User: The target is a radical SAM domain-containing protein from Methanobrevibacter, possibly just one domain of it, and the binder is a 65-residue minibinder.

Target: MYKVKFGASPEEHIVEDLEELSSYYPKTLSRIIVANGDPLALSTKRLLKVSELIQKYFPEINTISCQSSIRNLIHKSQDEIDQLAEAKYNDIYIGLESGLPPVLKQMNKGDTQEQEYETLKKLKNAGIRYIALLMGGVGGYDYSNEHVIETAKLLNTYPPKMVSIITTGIVSGTKLDEMAKNGEFK

Starting binder: MKVRYNADDGILDIEMDEDVDFDALLQAAIDYEEDARKSSGNPEERERIFREFEKFVKQLRKPPQ

Here is the predicted structure of the unmutated complex.
Amino acid sequence: MYKVKFGASPEEHIVEDLEELSSYYPKTLSRIIVANGDPLALSTKRLLKVSELIQKYFPEINTISCQSSIRNLIHKSQDEIDQLAEAKYNDIYIGLESGLPPVLKQMNKGDTQEQEYETLKKLKNAGIRYIALLMGGVGGYDYSNEHVIETAKLLNTYPPKMVSIITTGIVSGTKLDEMAKNGEFK
Amino acid sequence: MKVRYNADDGILDIEMDEDVDFDALLQAAIDYEEDARKSSGNPEERERIFREFEKFVKQLRKPPQ
């Protein structure tokens, strides 16, 4: 498993990265992690082109893993999310943190409870199972009962395939980076 | 359902293989974090707390419809 750098990189740089990656990994590679920056901030058209390039070098790819915030996904339409799922962007780590508005205000730069429900609904409609990244009781908020209630409502409505609770304040991007470095994705 | 805790990075992973009662799961995770924090410096007690948490979480499921 290897990180592919996206950002605003020209297609030529993406091709260079994929050529280097193909010298280290077999054509039978089935999973790849797209890391660095915020890959789902890119346009859907750009993401579809990146998926096309990845599949050209690794034709057996069935999973492109990436991290996202609610903020970056909320602006994509249902049709766009459906296209991303078909393009193998079907393993999304979402930094939810909480389903409780006061906690979201303290920790997130504008993600709202309504946006969380809307985004997860789009993922469900597209057949994408997500990974919920949550902060544990660290961070000094006083709403632990309400935090549990509202977060549970969200997750019961749109169940994730996995919950990752971060107890040390290590950011969610670090977890995905560690998995990529250790080669745990095949 | 698989439960893993990595003490080096402090990440608790819970993988779903069926519908789960998230009210109970999240409350149990909060309780686990508190108990583990209180037992800092006692490896045997932290192991016991994790095993009890793991056992409880593995038995969770959504109520029948």

What does the site look like?

Advisor: It combines a helix (V148 to N156), a loop (P159 to K161) and a strand (M162 to I166), with L134, G136 and T167 nearby. The binder's second strand pairs with that strand, and its first helix lies against the target's helix. Residues numbered above 100 are the target's, and the rest are the binder's. All structures and binding effects here, however believable, come from computation rather than measurement.

User: What does F22M do?

Advisor: Computed binding goes down. F22, in the binder's first helix, rests against A152, L155, N156, P159 and P160, and its backbone hydrogen-bonds to N156. Methionine keeps only A152 and L155, suggesting that a flexible chain fills this hollow less well than a flat ring.

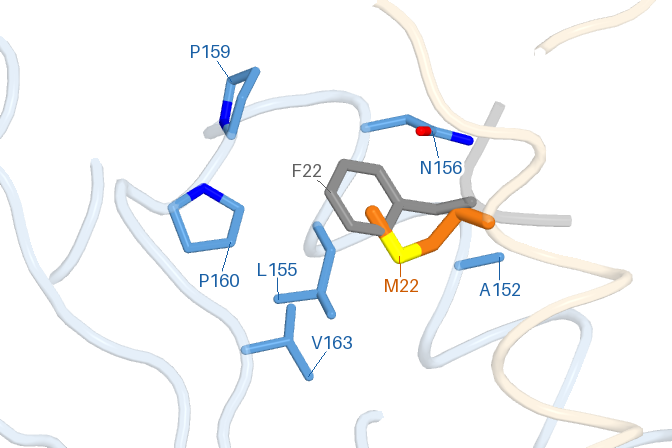
F22M beside target A152, L155, N156, P159 and P160, with the old side chain gray, the new one orange and the target's residues blue. Throughout, dashed lines are the polar contacts of just the one model drawn; the text goes by what most predictions agree on, which may be fewer bonds.

User: What about Y5F, L12R and E15L?

Advisor: This candidate ranks about level with the start, which stays. In a shifted pose, R12 loses leucine's backbone pairing with I165, and position 15 leaves M162. However, F5 reaches I165 and the binder's K2 pairs with V163, so the first strand may compensate for the second.

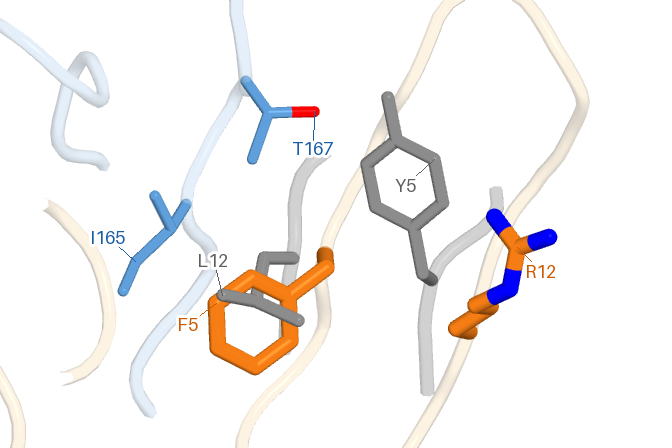
L12R and Y5F near target I165 and T167, with the old binder laid onto the new pose.

User: And I14N, M16F and F22W?

Advisor: Computed binding falls sharply, and no reliable pose emerges. In the start, I14 pairs with V163, M16 with K161, and F22 fills the hollow. With all of these altered together, the cause can't be singled out.

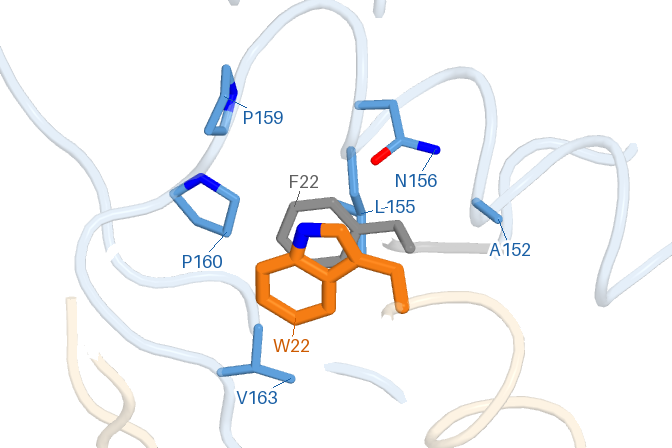
F22W with target A152, L155, N156, P159 and P160.

User: How do I11Q, E15K and M16H fare?

Advisor: The candidate is inferior by the score. Q11 trades contact with K175 for a hydrogen bond to S164, and K15 still touches M162. H16, in the loop after the second strand, turns to P160 and loses the pairing with K161, while F22 loses P159 and its bond to N156. Disturbing this corner may be the cost.

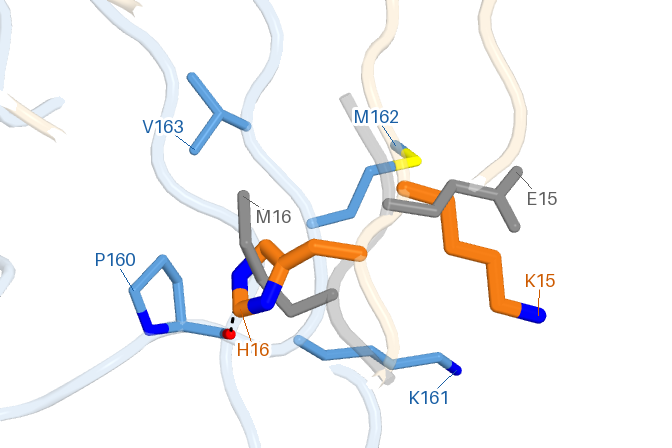
M16H and E15K beside target P160, K161, M162 and V163.

User: What happens with R4P, M16E and E33L?

Advisor: It ranks far lower, without a dependable pose. R4 has no lasting target contact, but proline could disrupt its strand. Glutamate puts charge where M16 meets V163, and leucine cannot make E33's hydrogen bond to the G137 backbone. Any of these could contribute.

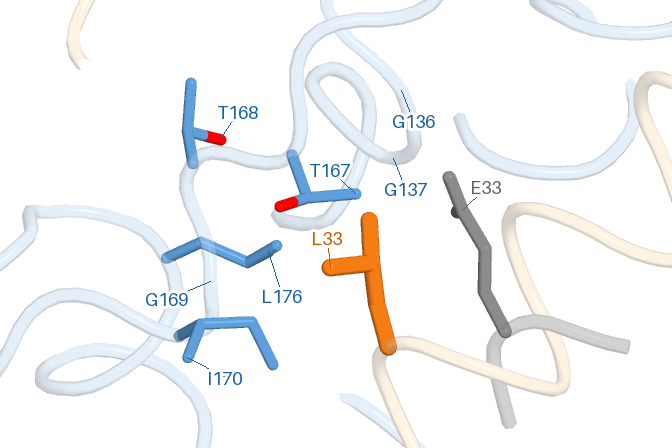
E33L near target G136, G137 and T167.

User: What of D9S, D13K and E33D?

Advisor: This is expected to be a weaker binder. The pose moves, S9 loses the backbone bond to T168, and the shorter D33 retains only T167. D13 hydrogen-bonds to S164 and forms a salt bridge with K175; lysine loses both, and the reversed charge plausibly hurts.

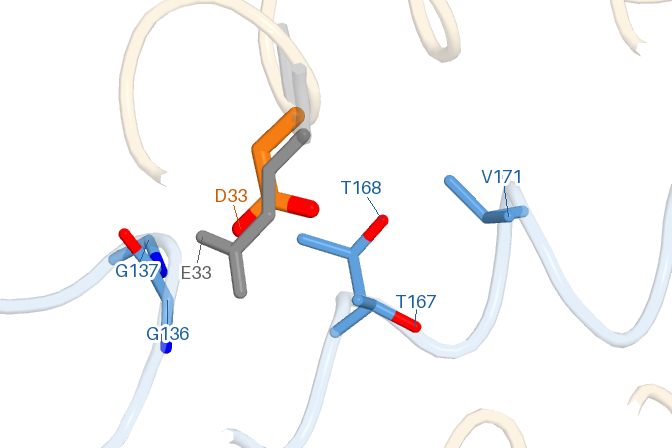
E33D near target G136, G137 and T167, with the old binder laid onto the new pose.

User: And M16I alone?

Advisor: Computed binding goes up, making this the best design so far. Isoleucine keeps methionine's backbone pairing with K161 and its packing against K161 and V163, and adds M162. Its branched, less flexible side chain probably suits the end of the paired strand.

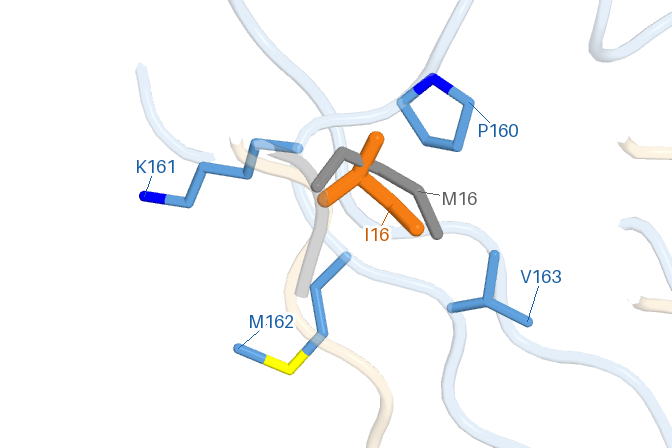
M16I beside target P160, K161, M162 and V163.

User: With I16 in place, what do K2N, Y5L and E33A do?

Advisor: Computed binding is essentially unchanged, so they are not kept. Positions 2 and 5 have little target contact before or after. A33 still touches T167 but loses the bond to G137, which therefore seems dispensable, although new contacts such as L26 with L155 may offset it.

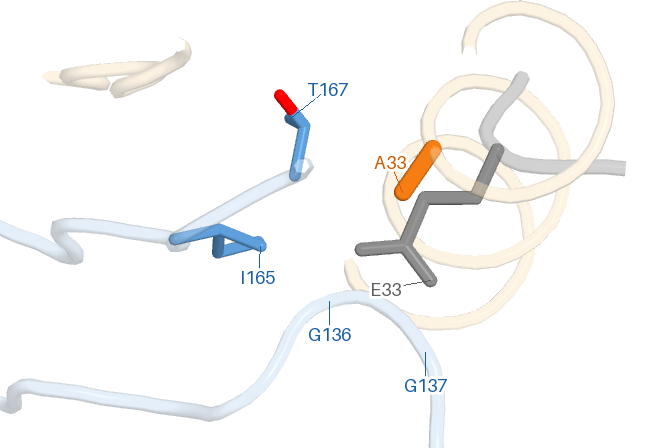
E33A near target G136, G137, I165 and T167.

User: What does F22M do on the I16 design?

Advisor: It ranks lower here too. Position 22 again gives up N156, P159 and P160, and D23 loses its hydrogen bond to N156. I16 now touches P160, but apparently cannot replace the ring.

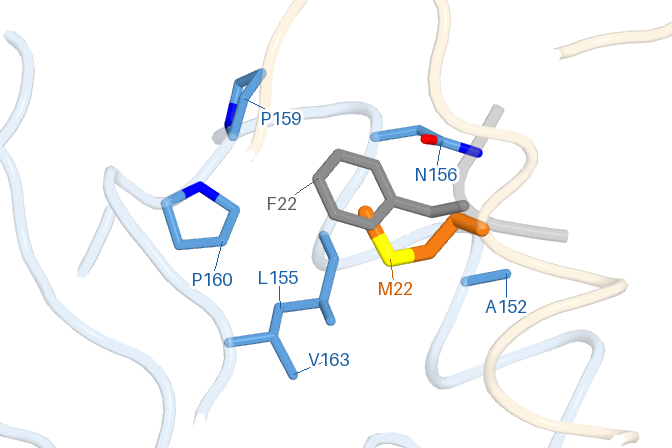
F22M with target A152, L155, N156, P159 and P160.

User: How about R4V, F22I and I30M?

Advisor: The candidate is far inferior by the score. V4 loses only glancing contacts, and M30 extends from V148 to S144 and H147. I22 holds A152, L155 and N156 but misses both prolines. That echoes methionine, though this change isn't isolated.

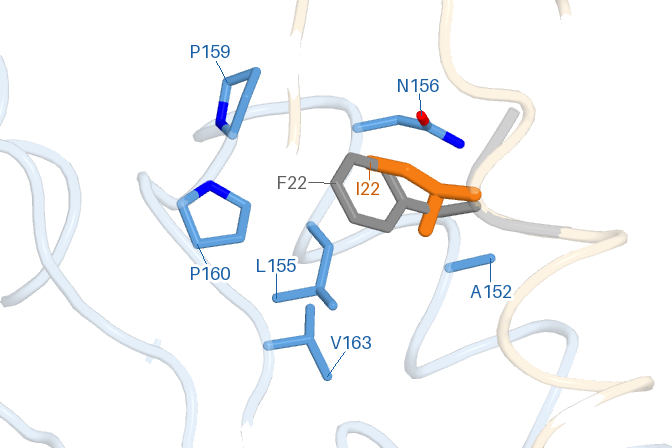
F22I with target A152, L155, N156, P159 and P160.

User: And L12T, F22W and A29P?

Advisor: Computed binding drops steeply. T12 keeps the backbone pairing with I165 but loses leucine's packing there. W22 reaches V163 and loses P159, while P29 presses on G136 and I165 in a shifted pose. A bulkier ring and a mid-helix proline could each unseat the helix, whose D23 and I30 lose their contacts.

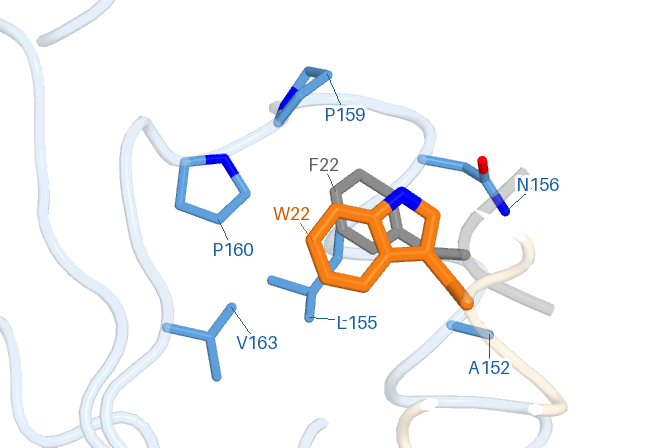
F22W with target A152, L155, P159, P160 and V163.

User: What comes of Y5Q, L26A and K62L?

Advisor: A much weaker binder is expected, and its placement is uncertain. Y5 and K62 only graze the target, whereas L26, a helical turn from F22, sits against T151 and A152. Shrinking that leucine is the likeliest cause, though it isn't tested alone.

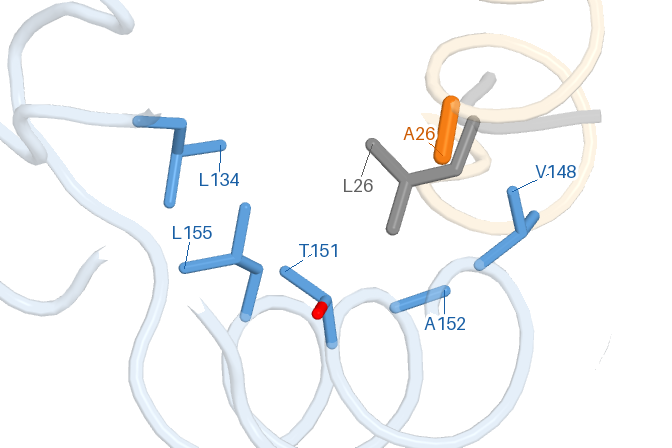
L26A near target V148, T151, A152 and L155.

User: What about D9T, I11Q and D23L?

Advisor: This candidate ranks higher and becomes the best design so far. T9 removes a negative charge near the target's E178, and Q11 moves from K175 to I166. L23 gives up aspartate's bond to N156 but covers V148 and I149 as well as A152, a good match for that nonpolar helix face. The credit can't be divided among them.

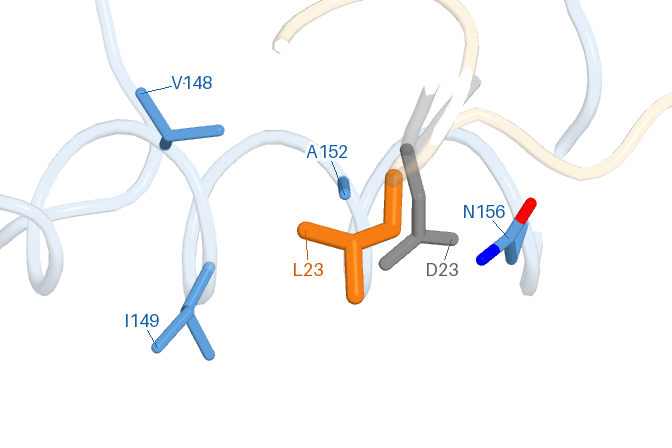
D23L beside target V148, I149, A152 and N156.

User: From there, what do G10Y, Q11V and F22N do?

Advisor: Computed binding goes down heavily, and the pose shifts. Y10 gains backbone bonds to T167 and contact with V171, while V11 only brushes the target strand. N22 adds a hydrogen bond to N156 but loses P159, P160 and V163, so polar bonding seems a poor substitute for the ring.

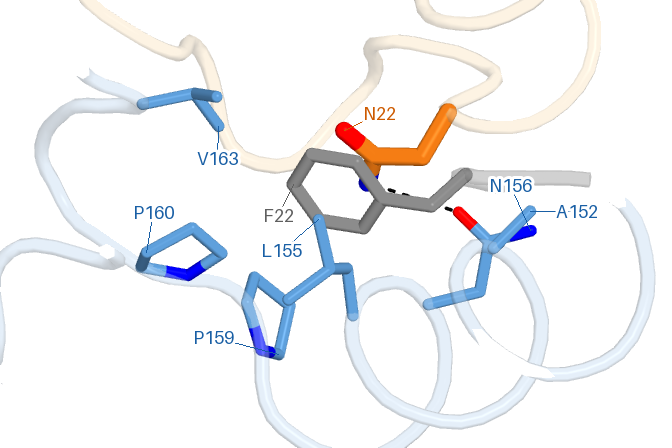
F22N with target N156, P159, P160 and V163.

User: And I30F?

Advisor: It is about equal by the score and is not carried forward. I30 only skims V148, whereas phenylalanine lies against G136, H147, V148 and I165. The contacts don't explain why this brings no gain.

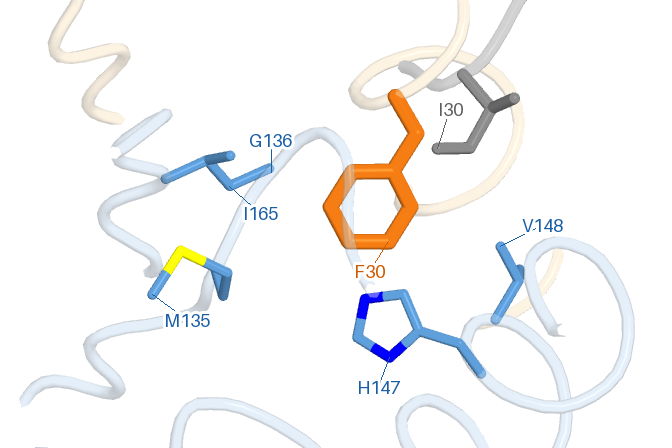
I30F among target G136, H147, V148 and I165.

User: How do R4W, I16G and E33T fare?

Advisor: The candidate ranks much lower, in an altered pose. Positions 4 and 33 keep similar contacts, with M162 and T167 respectively. G16 still pairs with K161 but has no side chain to lay against K161 and M162. Lost packing and a floppier loop are plausible causes.

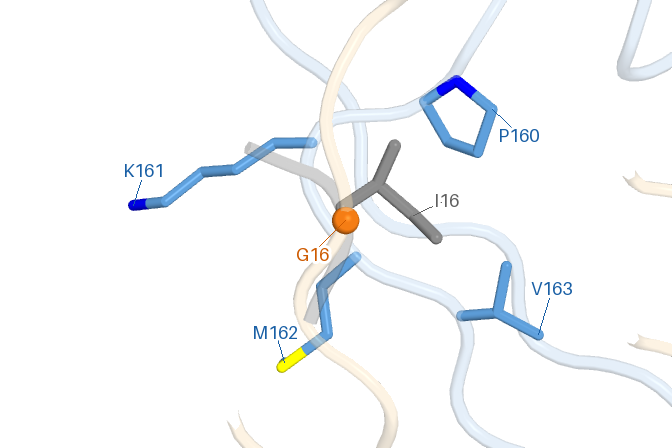
I16G beside target K161, M162 and V163.

User: What about I30L, E33M and F56Y?

Advisor: A stronger binder is expected, so all are kept. L30 moves from the edge of V148 onto G136, and M33 leaves T167 for I165 and I166, replacing a charge with a nonpolar chain that suits those isoleucines. The binder's D21 also gains a hydrogen bond to N156. Position 56, in the second helix, stays clear of the target. No change is isolated.

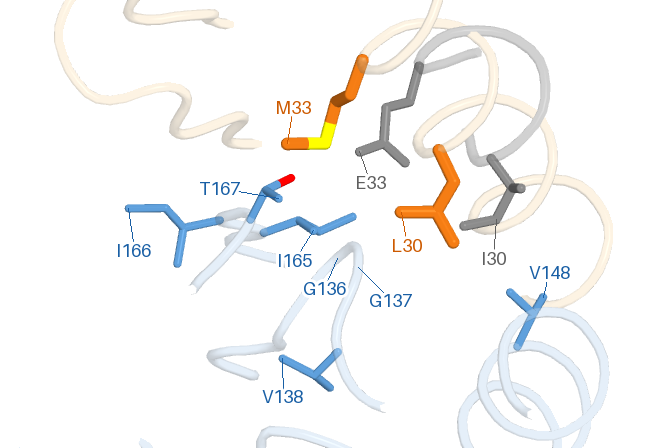
E33M and I30L near target G136, V148, I165, I166 and T167.

User: And S39A?

Advisor: Computed binding holds about steady, and serine stays. Neither residue at this position in the first helix makes lasting contact with the target.

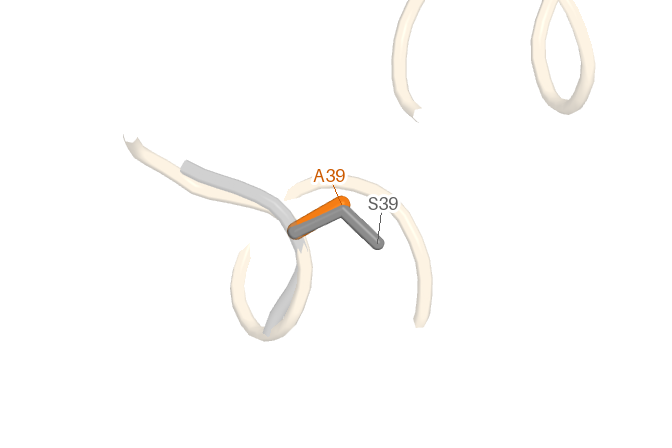
S39A, with the old binder laid onto the new pose and no target residue close enough to be drawn.

User: Which design is best overall, and what does this target want?

Advisor: The best carries D9T, I11Q, M16I, D23L, I30L, E33M and F56Y. It ranks far higher than the start, with a confidently predicted interface.

Final binder: MKVRYNADTGQLDIEIDEDVDFLALLQAALDYMEDARKSSGNPEERERIFREFEKYVKQLRKPPQ

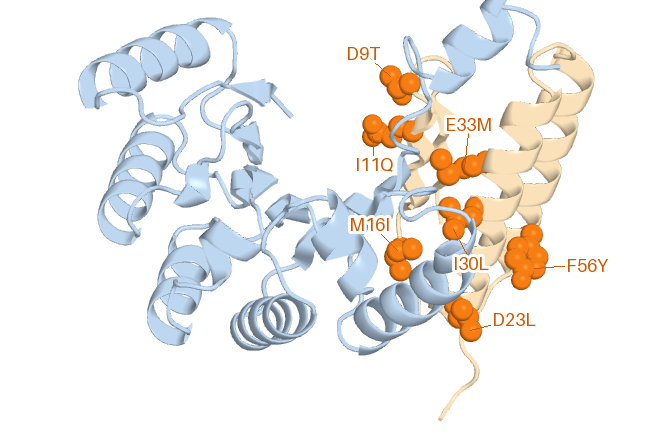
The final complex, with the target pale blue, the binder pale orange and the side chains that differ from the start as orange spheres.

The predictions favor a strand whose backbone pairs with the target's: L12 with I165, I14 with V163 and I16 with K161. Isoleucine beats methionine at 16, and polar Q11 and D13 hydrogen-bond to S164.

On the helix, they favor phenylalanine at 22, spanning from A152 to P159, P160 and V163; every candidate replacing it ranks lower. Nonpolar side chains complete that face: L23 on V148 and I149, L26 on T151 and A152, L30 on G136, and M33 on I165 and I166. Extra bulk at 30 brings no computed gain.

Though the evidence comes from combined changes, the predictions also argue against lysine at 13, polar residues or glycine at 16, shrinking L26, and proline within the binder's first strand or helix.